# Fitting a nanobody to a Photobacterium acetyltransferase

The surface this nanobody covers on Photobacterium spermine/spermidine acetyltransferase is a patchwork of helices, strands and loops, mixing aromatic and aliphatic side chains with polar and charged ones. Every structure and outcome here is computed, and none has been checked by experiment.

Target sequence: MDQIITLDVAKKEDVQAVYQLEKRLFGDHCYPAFFIRQAYDCWPAGLFVARKVGEVVGYVLCAPQFTNEASVASEGWILALAVDSSVQGKGVGRQLMQAAMERLSGCEKLWLTVHPNNYAKKLYQQLGFIDVEQENDYFGLDQPRVKMLYVAG

Starting nanobody: EVQLVESGGGLVKPGGSLRLSCAASGFTISDYALAWFRQAPGKEREFVSAIPRGGNPYYADSVKGRFTISRDNAKNSLYLQMNSLRAEDTAVYYCAAFRAWNWDRAPLYWGQGTLVTVSS

Predicted structure:
């Protein structure tokens, strides 16, 4: 009886829906609407959405790292993953991560950050990410992040 | 108006037990991940335990085996059963609610806290 959840590369019209999801999930700590639009424009096919009966219920944003010494990006980032708790237990987070990792499959290294006590770390570890370091003020005072690394191969 | 209100804190001897409650109003907890944090005097607020909407609870290593988190969606409430209490468990305990499954940022809602003092 589970309703079907689909994954797609975001279209332009999904940008507003992703922002609305961000507001619903994170309130005052959501990404601003202009960032979602710029991410959509700057990183083609790096924004994926999950839909349940047409409603966006999750997304992932990924991008290649520009500052690589080579002219071709050898490193990439998973910049955001957000899934509404209402669809928890249906593999949505895993599917979104897999889509982003496939999009960045040309990269030798993939990076992300996560709050040290976020239980989603188990998903990232199952996908092959390992802890590298913790920065206690990554997003400002008392906003710690663990930096995690995936090495292709 | 959205509120999370903790209760059940107090003074307890080492080895004792205490049950904390967190009542939510202004929203329904059924679609939220819920958590307990604590802050001891002079220390950073630290994670204690979380319970996702569905699935297994998660505990900090320092409380695993002694604390049990639970939720009652019908009563719109979150609980923390604390057993085998130690002096280092002394802290203000806060409940928190996250709408995202992967609570990647600050919680949407915090409670005001309830004081637990464990002393001999």
């Amino acid at each position: 009886m589970d309703q079907i959840i689909t994954l797609d590369v975001a279209k332009k019209e999904d940008v507003q829906a992703v922002y609305q999801l961000e507001k619903r999930l994170f309130g005052d700590h959501c990404y601003p609407a202009f960032f979602i639009r710029q991410a959509y424009d700057c990183w083609p096919a790096g924004l994926f959405v999950a839909r349940k009966v047409g409603e966006v219920v999750g997304y992932v944003l990924c991008a290649p790292q520009f500052t690589n010494e080579a002219s071709v990006a050898s490193e990439g980032w998973i910049l955001a993953l957000a899934v509404d708790s209402s669809v928890q237990g249906k593999g949505v987070g895993r599917q979104l991560m897999q889509a982003a990792m496939e999009r960045l499959s040309g990269c030798e290294k993939l990076w992300l950050t996560v709050h040290p006590n976020n239980y989603a770390k188990k998903l990232y570890q199952q996908l092959g990410f390992i802890d590298v370091e913790q920065e206690n003020d990554y997003f400002g005072l008392d906003q710690p992040r663990v930096k995690m690394l995936y090495v292709a191969g | 108006e959205v509120q999370l209100v903790e209760s059940g804190g107090g003074l307890v001897k080492p080895g004792g037990s205490l049950r904390l409650s967190c009542a939510a109003s202004g929203f329904t907890i059924s679609d939220y991940a819920l958590a307990w944090f604590r802050q001891a005097p002079g220390k950073e607020r630290e994670f204690v335990s979380a319970i996702p909407r569905g699935g297994n609870p998660y505990y900090a290593d320092s409380v695993k085996g002694r604390f049990t988190i639970s939720r009652d969606n019908a009563k719109n409430s979150l609980y923390l059963q604390m057993n085998s209490l130690r002096a280092e468990d002394t802290a203000v305990y806060y409940c928190a609610a996250f709408r995202a499954w992967n609570w990647d940022r600050a919680p949407l809602y915090w409670g005001q806290g309830t004081l637990v003092t464990v002393s001999s």

Numbering is sequential along each chain and follows no antibody scheme. Each mutant is built on, and compared with, the parent, meaning the best nanobody so far.

## Y32F/G54R

Binder Y32 in CDR1 grazes target S85, and G54 in CDR2 grazes target Q88. Is Y32F/G54R predicted to strengthen or weaken binding?

It is predicted to weaken it, so the parent stays. F32 still only grazes S85, while the R54 backbone gains a hydrogen bond to Q88. These contacts do not explain the decline.

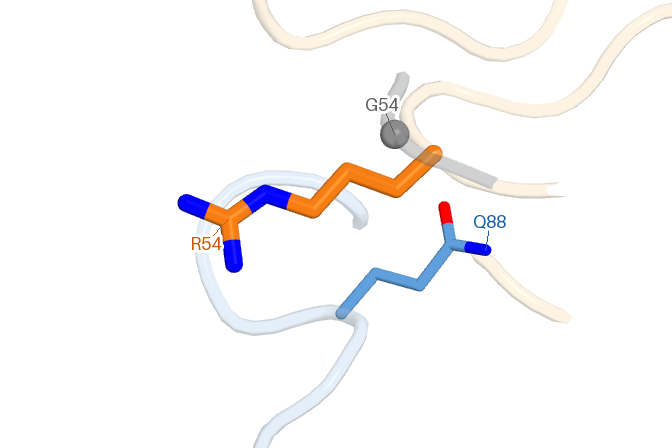
G54R beside target Q88, with the old side chain gray, the new one orange and the target blue. In every panel, a dashed line is a polar contact in that particular model; the description keeps to bonds found in a majority of the models.

## A106Y/L108Y

In CDR3, A106 rests against target H29, and L108 against the target's helical L25 and F26. If we make both tyrosine, do we lose affinity?

Yes, predicted affinity falls steeply, and the mutant is dropped. It cannot be placed reliably on the target, perhaps because one or both rings are too bulky.

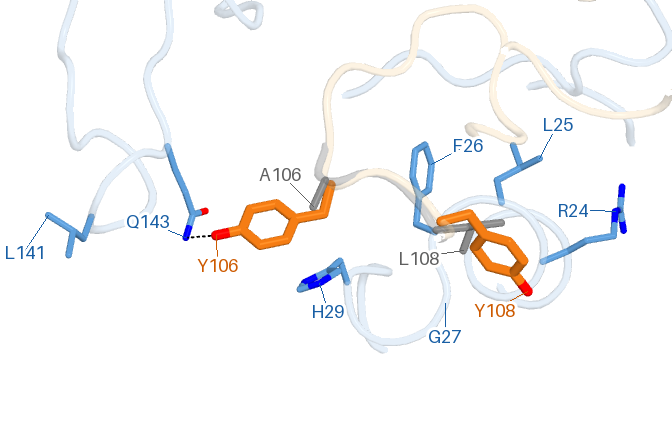
A106Y/L108Y with target residues including L25, F26 and H29.

## P52F

P52 in CDR2 leans on target Y119. Is P52F bad news for binding?

Yes, predicted binding is weaker, and the parent stands. F52 reaches target Q88 as well as Y119, so lost contact is no explanation. Touching more of the target does not guarantee a better design.

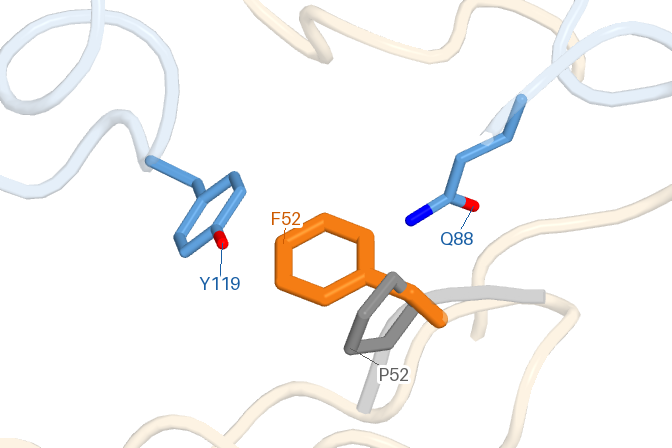
P52F with target Q88 and Y119.

## P52G/N102V

Binder P52 meets target Y119, while N102 in CDR3 hydrogen-bonds to the backbone of target strand residues L81 and V83. What does P52G/N102V mean for binding?

Greatly reduced binding is predicted, and neither mutation is kept. No dependable binding arrangement emerges. Glycine may loosen CDR2, and valine's side chain cannot hydrogen-bond, but the effects cannot be separated.

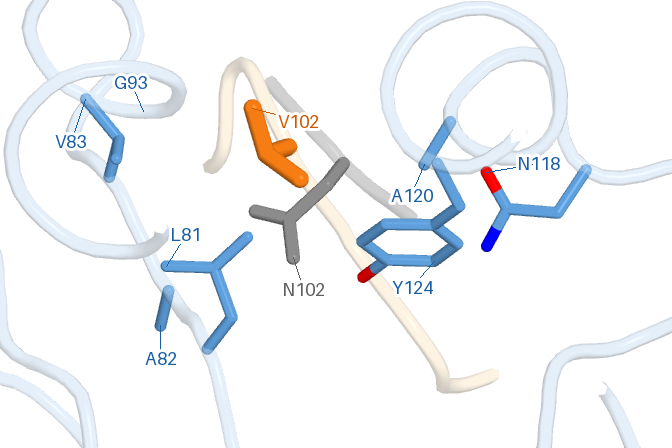
N102V amid target residues including L81, V83 and N118.

## A33T/A106P

A33 in CDR1 brushes target S85, and A106 in CDR3 sits against target H29. Should we expect A33T/A106P to strengthen or weaken binding?

It is predicted to strengthen it, and this mutant becomes the parent. T33 and P106 keep the same contacts. Proline might steady CDR3 in a useful shape, though neither mutation can be credited alone.

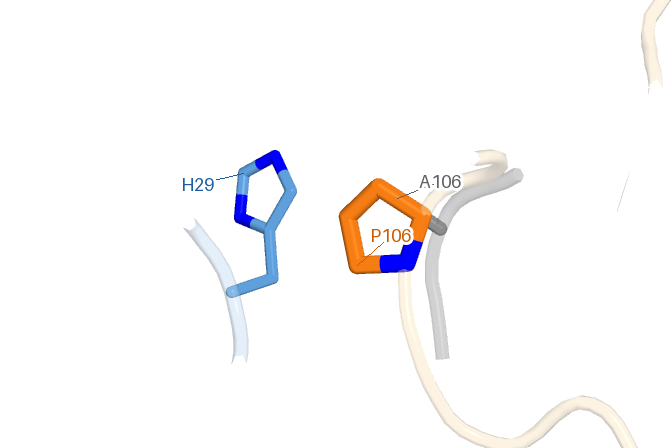
A106P next to target H29.

## N56T

N56 in CDR2 makes only glancing contact with target Y119. Does N56T cost us affinity?

No, predicted affinity is about the same, and the parent is retained. T56 has no consistent target partner, which suggests that this position contributes little.

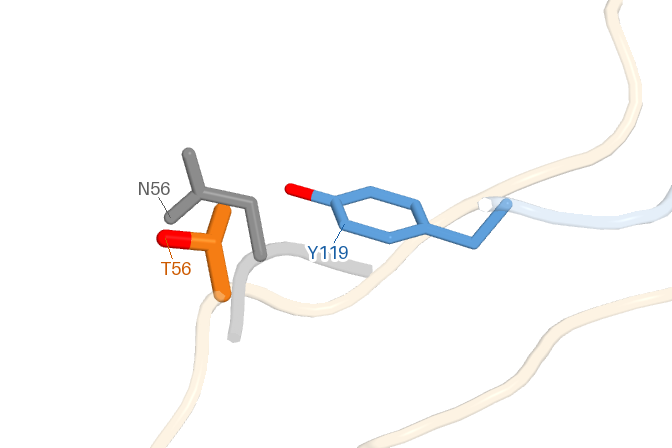
N56T with target Y119.

## R53S

R53 in CDR2 lies against target S86 and hydrogen-bonds to its backbone, while its own backbone bonds to target Q88. Does R53S spell trouble for binding?

No, the prediction is neither good nor bad, so R53 stays. S53 bonds to the backbone of target S85, and binder P52 settles against Q88, which may offset what is lost.

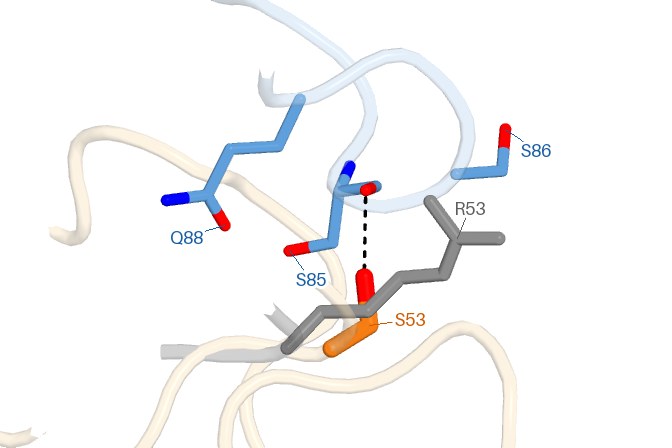
R53S with target S85, S86 and Q88.

## W101N

W101 in CDR3 nestles among target V83, Q88, Y119, A120 and L123, with its backbone hydrogen-bonded to V83 and S85. How would you sum up the effect of W101N?

Predicted binding is reduced, and tryptophan stays. N101 keeps only the V83 backbone bond and the Q88 contact. A small polar side chain probably cannot cover this largely hydrophobic patch.

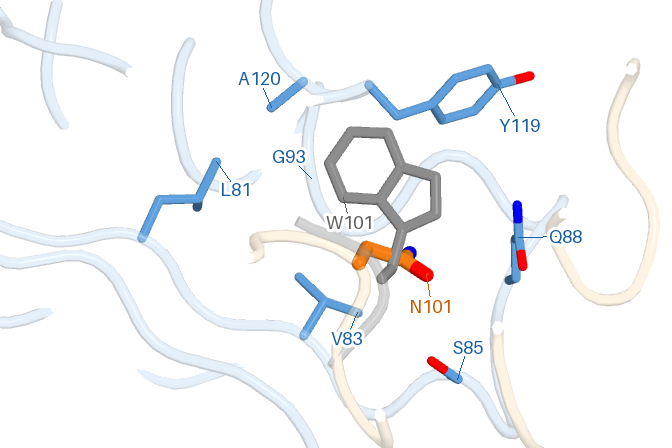
W101N among target residues including V83, Q88, Y119 and A120.

## P106T/L108Y

Binder P106 touches target H29, and binder L108 covers target L25 and F26. Is P106T/L108Y predicted to tighten or loosen binding?

It is predicted to loosen it greatly, leaving the parent in place. The mutant's position on the target is uncertain. L108Y is common to this setback and A106Y/L108Y, which makes it a suspect, although position 106 changes in both.

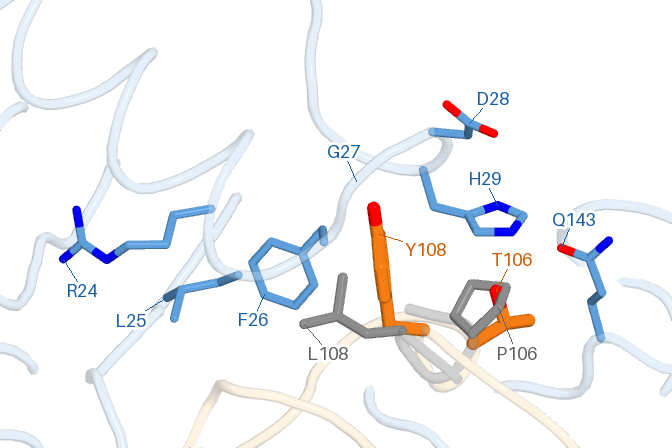
P106T/L108Y with target residues including L25, F26 and H29.

## G55E/D104M

G55 in CDR2 skims target Q88. D104 in CDR3 hydrogen-bonds to target N118 and holds target R145 through a salt bridge and a backbone hydrogen bond. If we make G55E/D104M, do we lose affinity?

Yes, predicted affinity drops sharply, and the mutant is set aside without a trustworthy model of its contacts. Removing the charge that pairs with R145 is a plausible cause, but G55E may contribute.

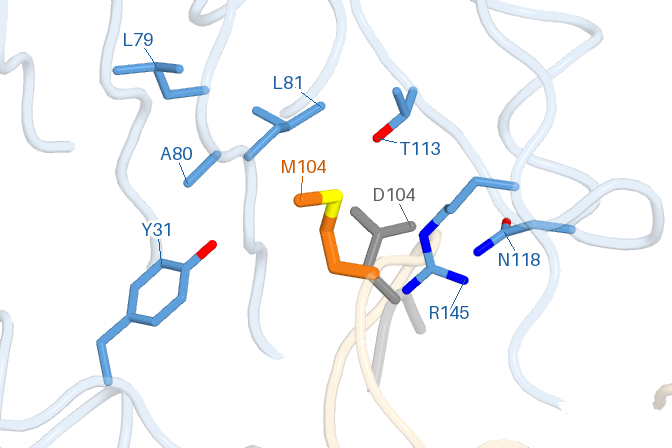
D104M with target residues including N118 and R145.

## N56M/N102V

Binder N56 just reaches target Y119, while binder N102 touches target L81 and bonds to the L81 and V83 backbone. Is N56M/N102V bad news?

Yes, modelled binding weakens, and the parent holds. M56 remains marginal, and V102 touches L81 without the hydrogen bonds. Binder R105 gains contact with target H29, but lost polar bonding at 102 probably matters more.

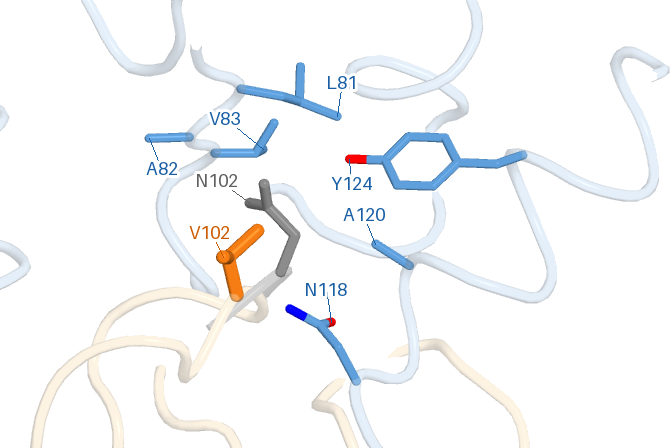
N102V with target residues including L81, V83 and A120.

## P52F/G54D

In this parent's CDR2, P52 lightly touches target Q88 and Y119, and G54 grazes Q88. What is the consequence of P52F/G54D?

Enhanced binding is predicted, making this the new parent. F52 presses against Q88 and Y119, while D54 still only grazes Q88. Elsewhere, binder D31 and W103 gain hydrogen bonds to target S85 and N117 respectively, binder N102 shifts from target L81 to A120, and binder W101 loses its S85 bond.

P52F alone is unfavorable in the starting design, so the benefit may come from G54D or depend on the A33T/A106P background.

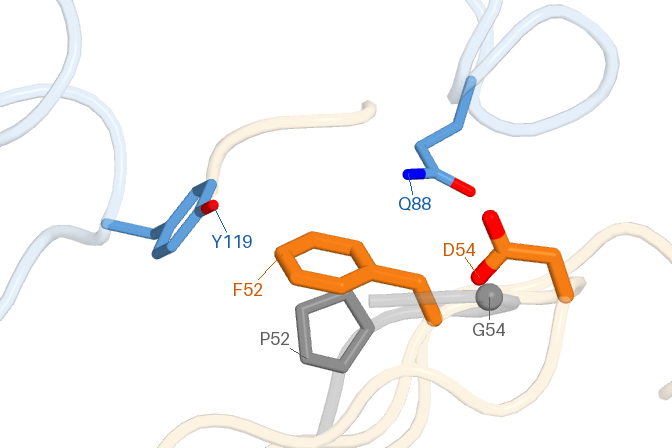
P52F/G54D with target Q88 and Y119.

## R53S/A100L

Binder R53 touches and hydrogen-bonds to target S86, and A100 in CDR3 fits against target L25 and F26. Should R53S/A100L strengthen or weaken binding?

It is predicted to weaken it severely, with no reliable placement, so the parent stays. Since R53S alone is neutral in an earlier parent, the likelier cause is leucine crowding the target helix.

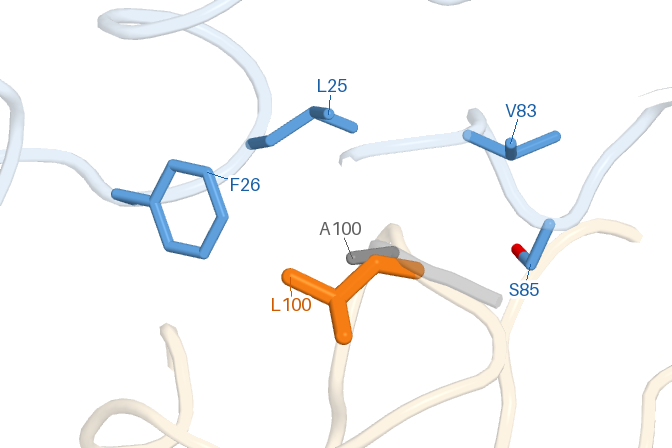
A100L with target L25, F26, V83 and S85.

## F52Y/R53Y

Binder F52 lies against target Q88 and Y119, and binder R53 engages target S86. Do we give up affinity by making both tyrosine?

Yes, predicted affinity falls, and neither is kept. Y52 adds a bond to the Y119 backbone but leaves Q88, while Y53 trades S86 for Q88. Binder A100 and W101 gain backbone bonds to target S85, yet binder N102 loses target A120 and binder W103 its bond to target N117. The losses apparently outweigh the gains.

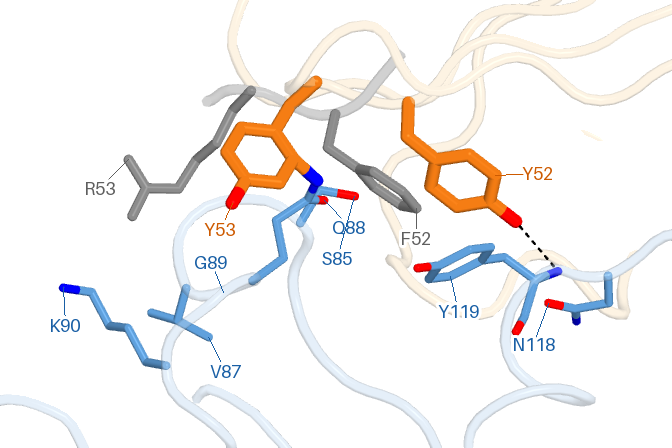
F52Y/R53Y with target residues including S85, Q88 and Y119.

## T33H/W101V

Binder T33 brushes target S85, while binder W101 spans target V83, Q88, Y119, A120 and L123. Is T33H/W101V unwelcome news for binding?

Yes, predicted binding is far weaker, and the parent remains. H33 meets S85 and Q88, but V101 holds only V83 and Q88. Other contacts shuffle, with binder N102 bonding to the target's L81 and V83 backbone and binder W103 losing its bond to target N117. As with W101N, losing the large ring is the likely problem.

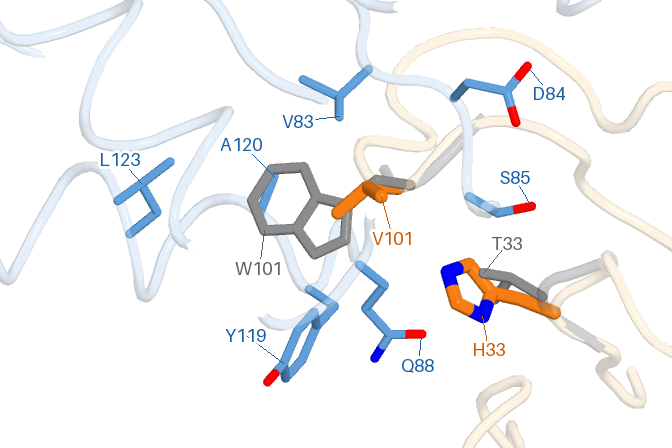
T33H/W101V with target residues including V83, S85, Y119 and L123.

## N102D

Binder N102 now rests against target N118 and A120. How would you describe the binding consequence of N102D?

Predicted binding is enhanced, and the mutant becomes the parent. D102 gives up A120 but hydrogen-bonds to N118, which also gains a backbone bond from binder W103 and contact with binder D104. Aspartate is a strong hydrogen-bond acceptor of asparagine's size, so it may organize this stretch of CDR3 around N118.

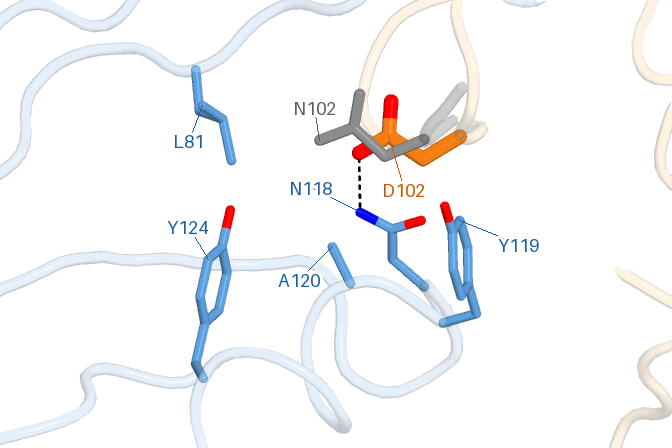
N102D with target residues including N118 and A120.

## T33H/R105I

Binder T33 sits at the fringe of target S85. R105 in CDR3 forms a salt bridge with target E22, lies against target F26 and Y31, and bonds to the target's H29 backbone. Is T33H/R105I predicted to strengthen or weaken binding?

It is predicted to weaken it greatly, so the parent stands. No convincing complex emerges. Isoleucine lacks arginine's charge and reach, a likely cause, although T33H is never tested alone.

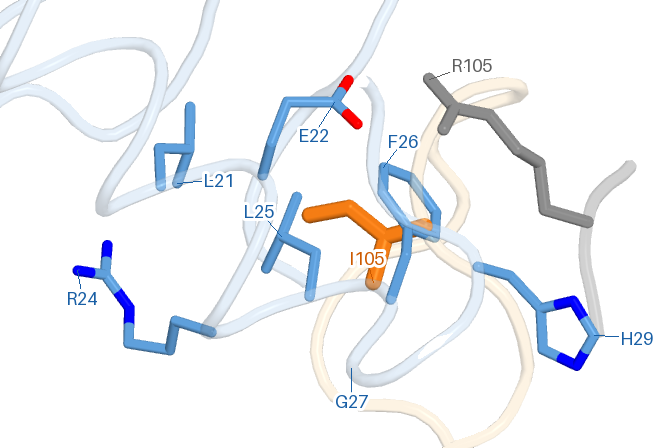
R105I laid onto the parent's pose, with target residues including E22, F26 and H29.

## A33T/P52F/G54D/N102D/A106P

The best design carries these five mutations. It is predicted to bind far better than the starting nanobody, and its interface is modelled with confidence.

Final nanobody: EVQLVESGGGLVKPGGSLRLSCAASGFTISDYTLAWFRQAPGKEREFVSAIFRDGNPYYADSVKGRFTISRDNAKNSLYLQMNSLRAEDTAVYYCAAFRAWDWDRPPLYWGQGTLVTVSS

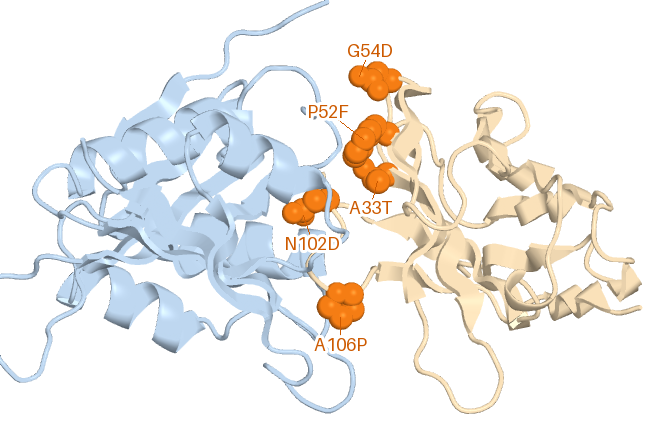
The whole final complex, with the target pale blue, the binder pale orange and side chains that differ from the start as orange spheres.

The predictions favor an interface carried by CDR3. They prefer a large aromatic at binder 101, reaching target V83, Y119, A120 and L123, and aspartate at 102 beside target N118. They also appear to favor complementary charges, with binder D104 facing target R145 and binder R105 facing target E22.

Along target L25, F26 and H29, the favored binder residues are a small A100, a compact P106 and an aliphatic L108. In CDR2, F52 is favored only in company with D54, T33 and P106, while serine at 53 and threonine at 56 are each tolerated.

The clearest thing to avoid is shrinking W101. Paired mutations also caution, less directly, against valine at 102, removing the charge at 104 or 105, and adding bulk at 100 or 108.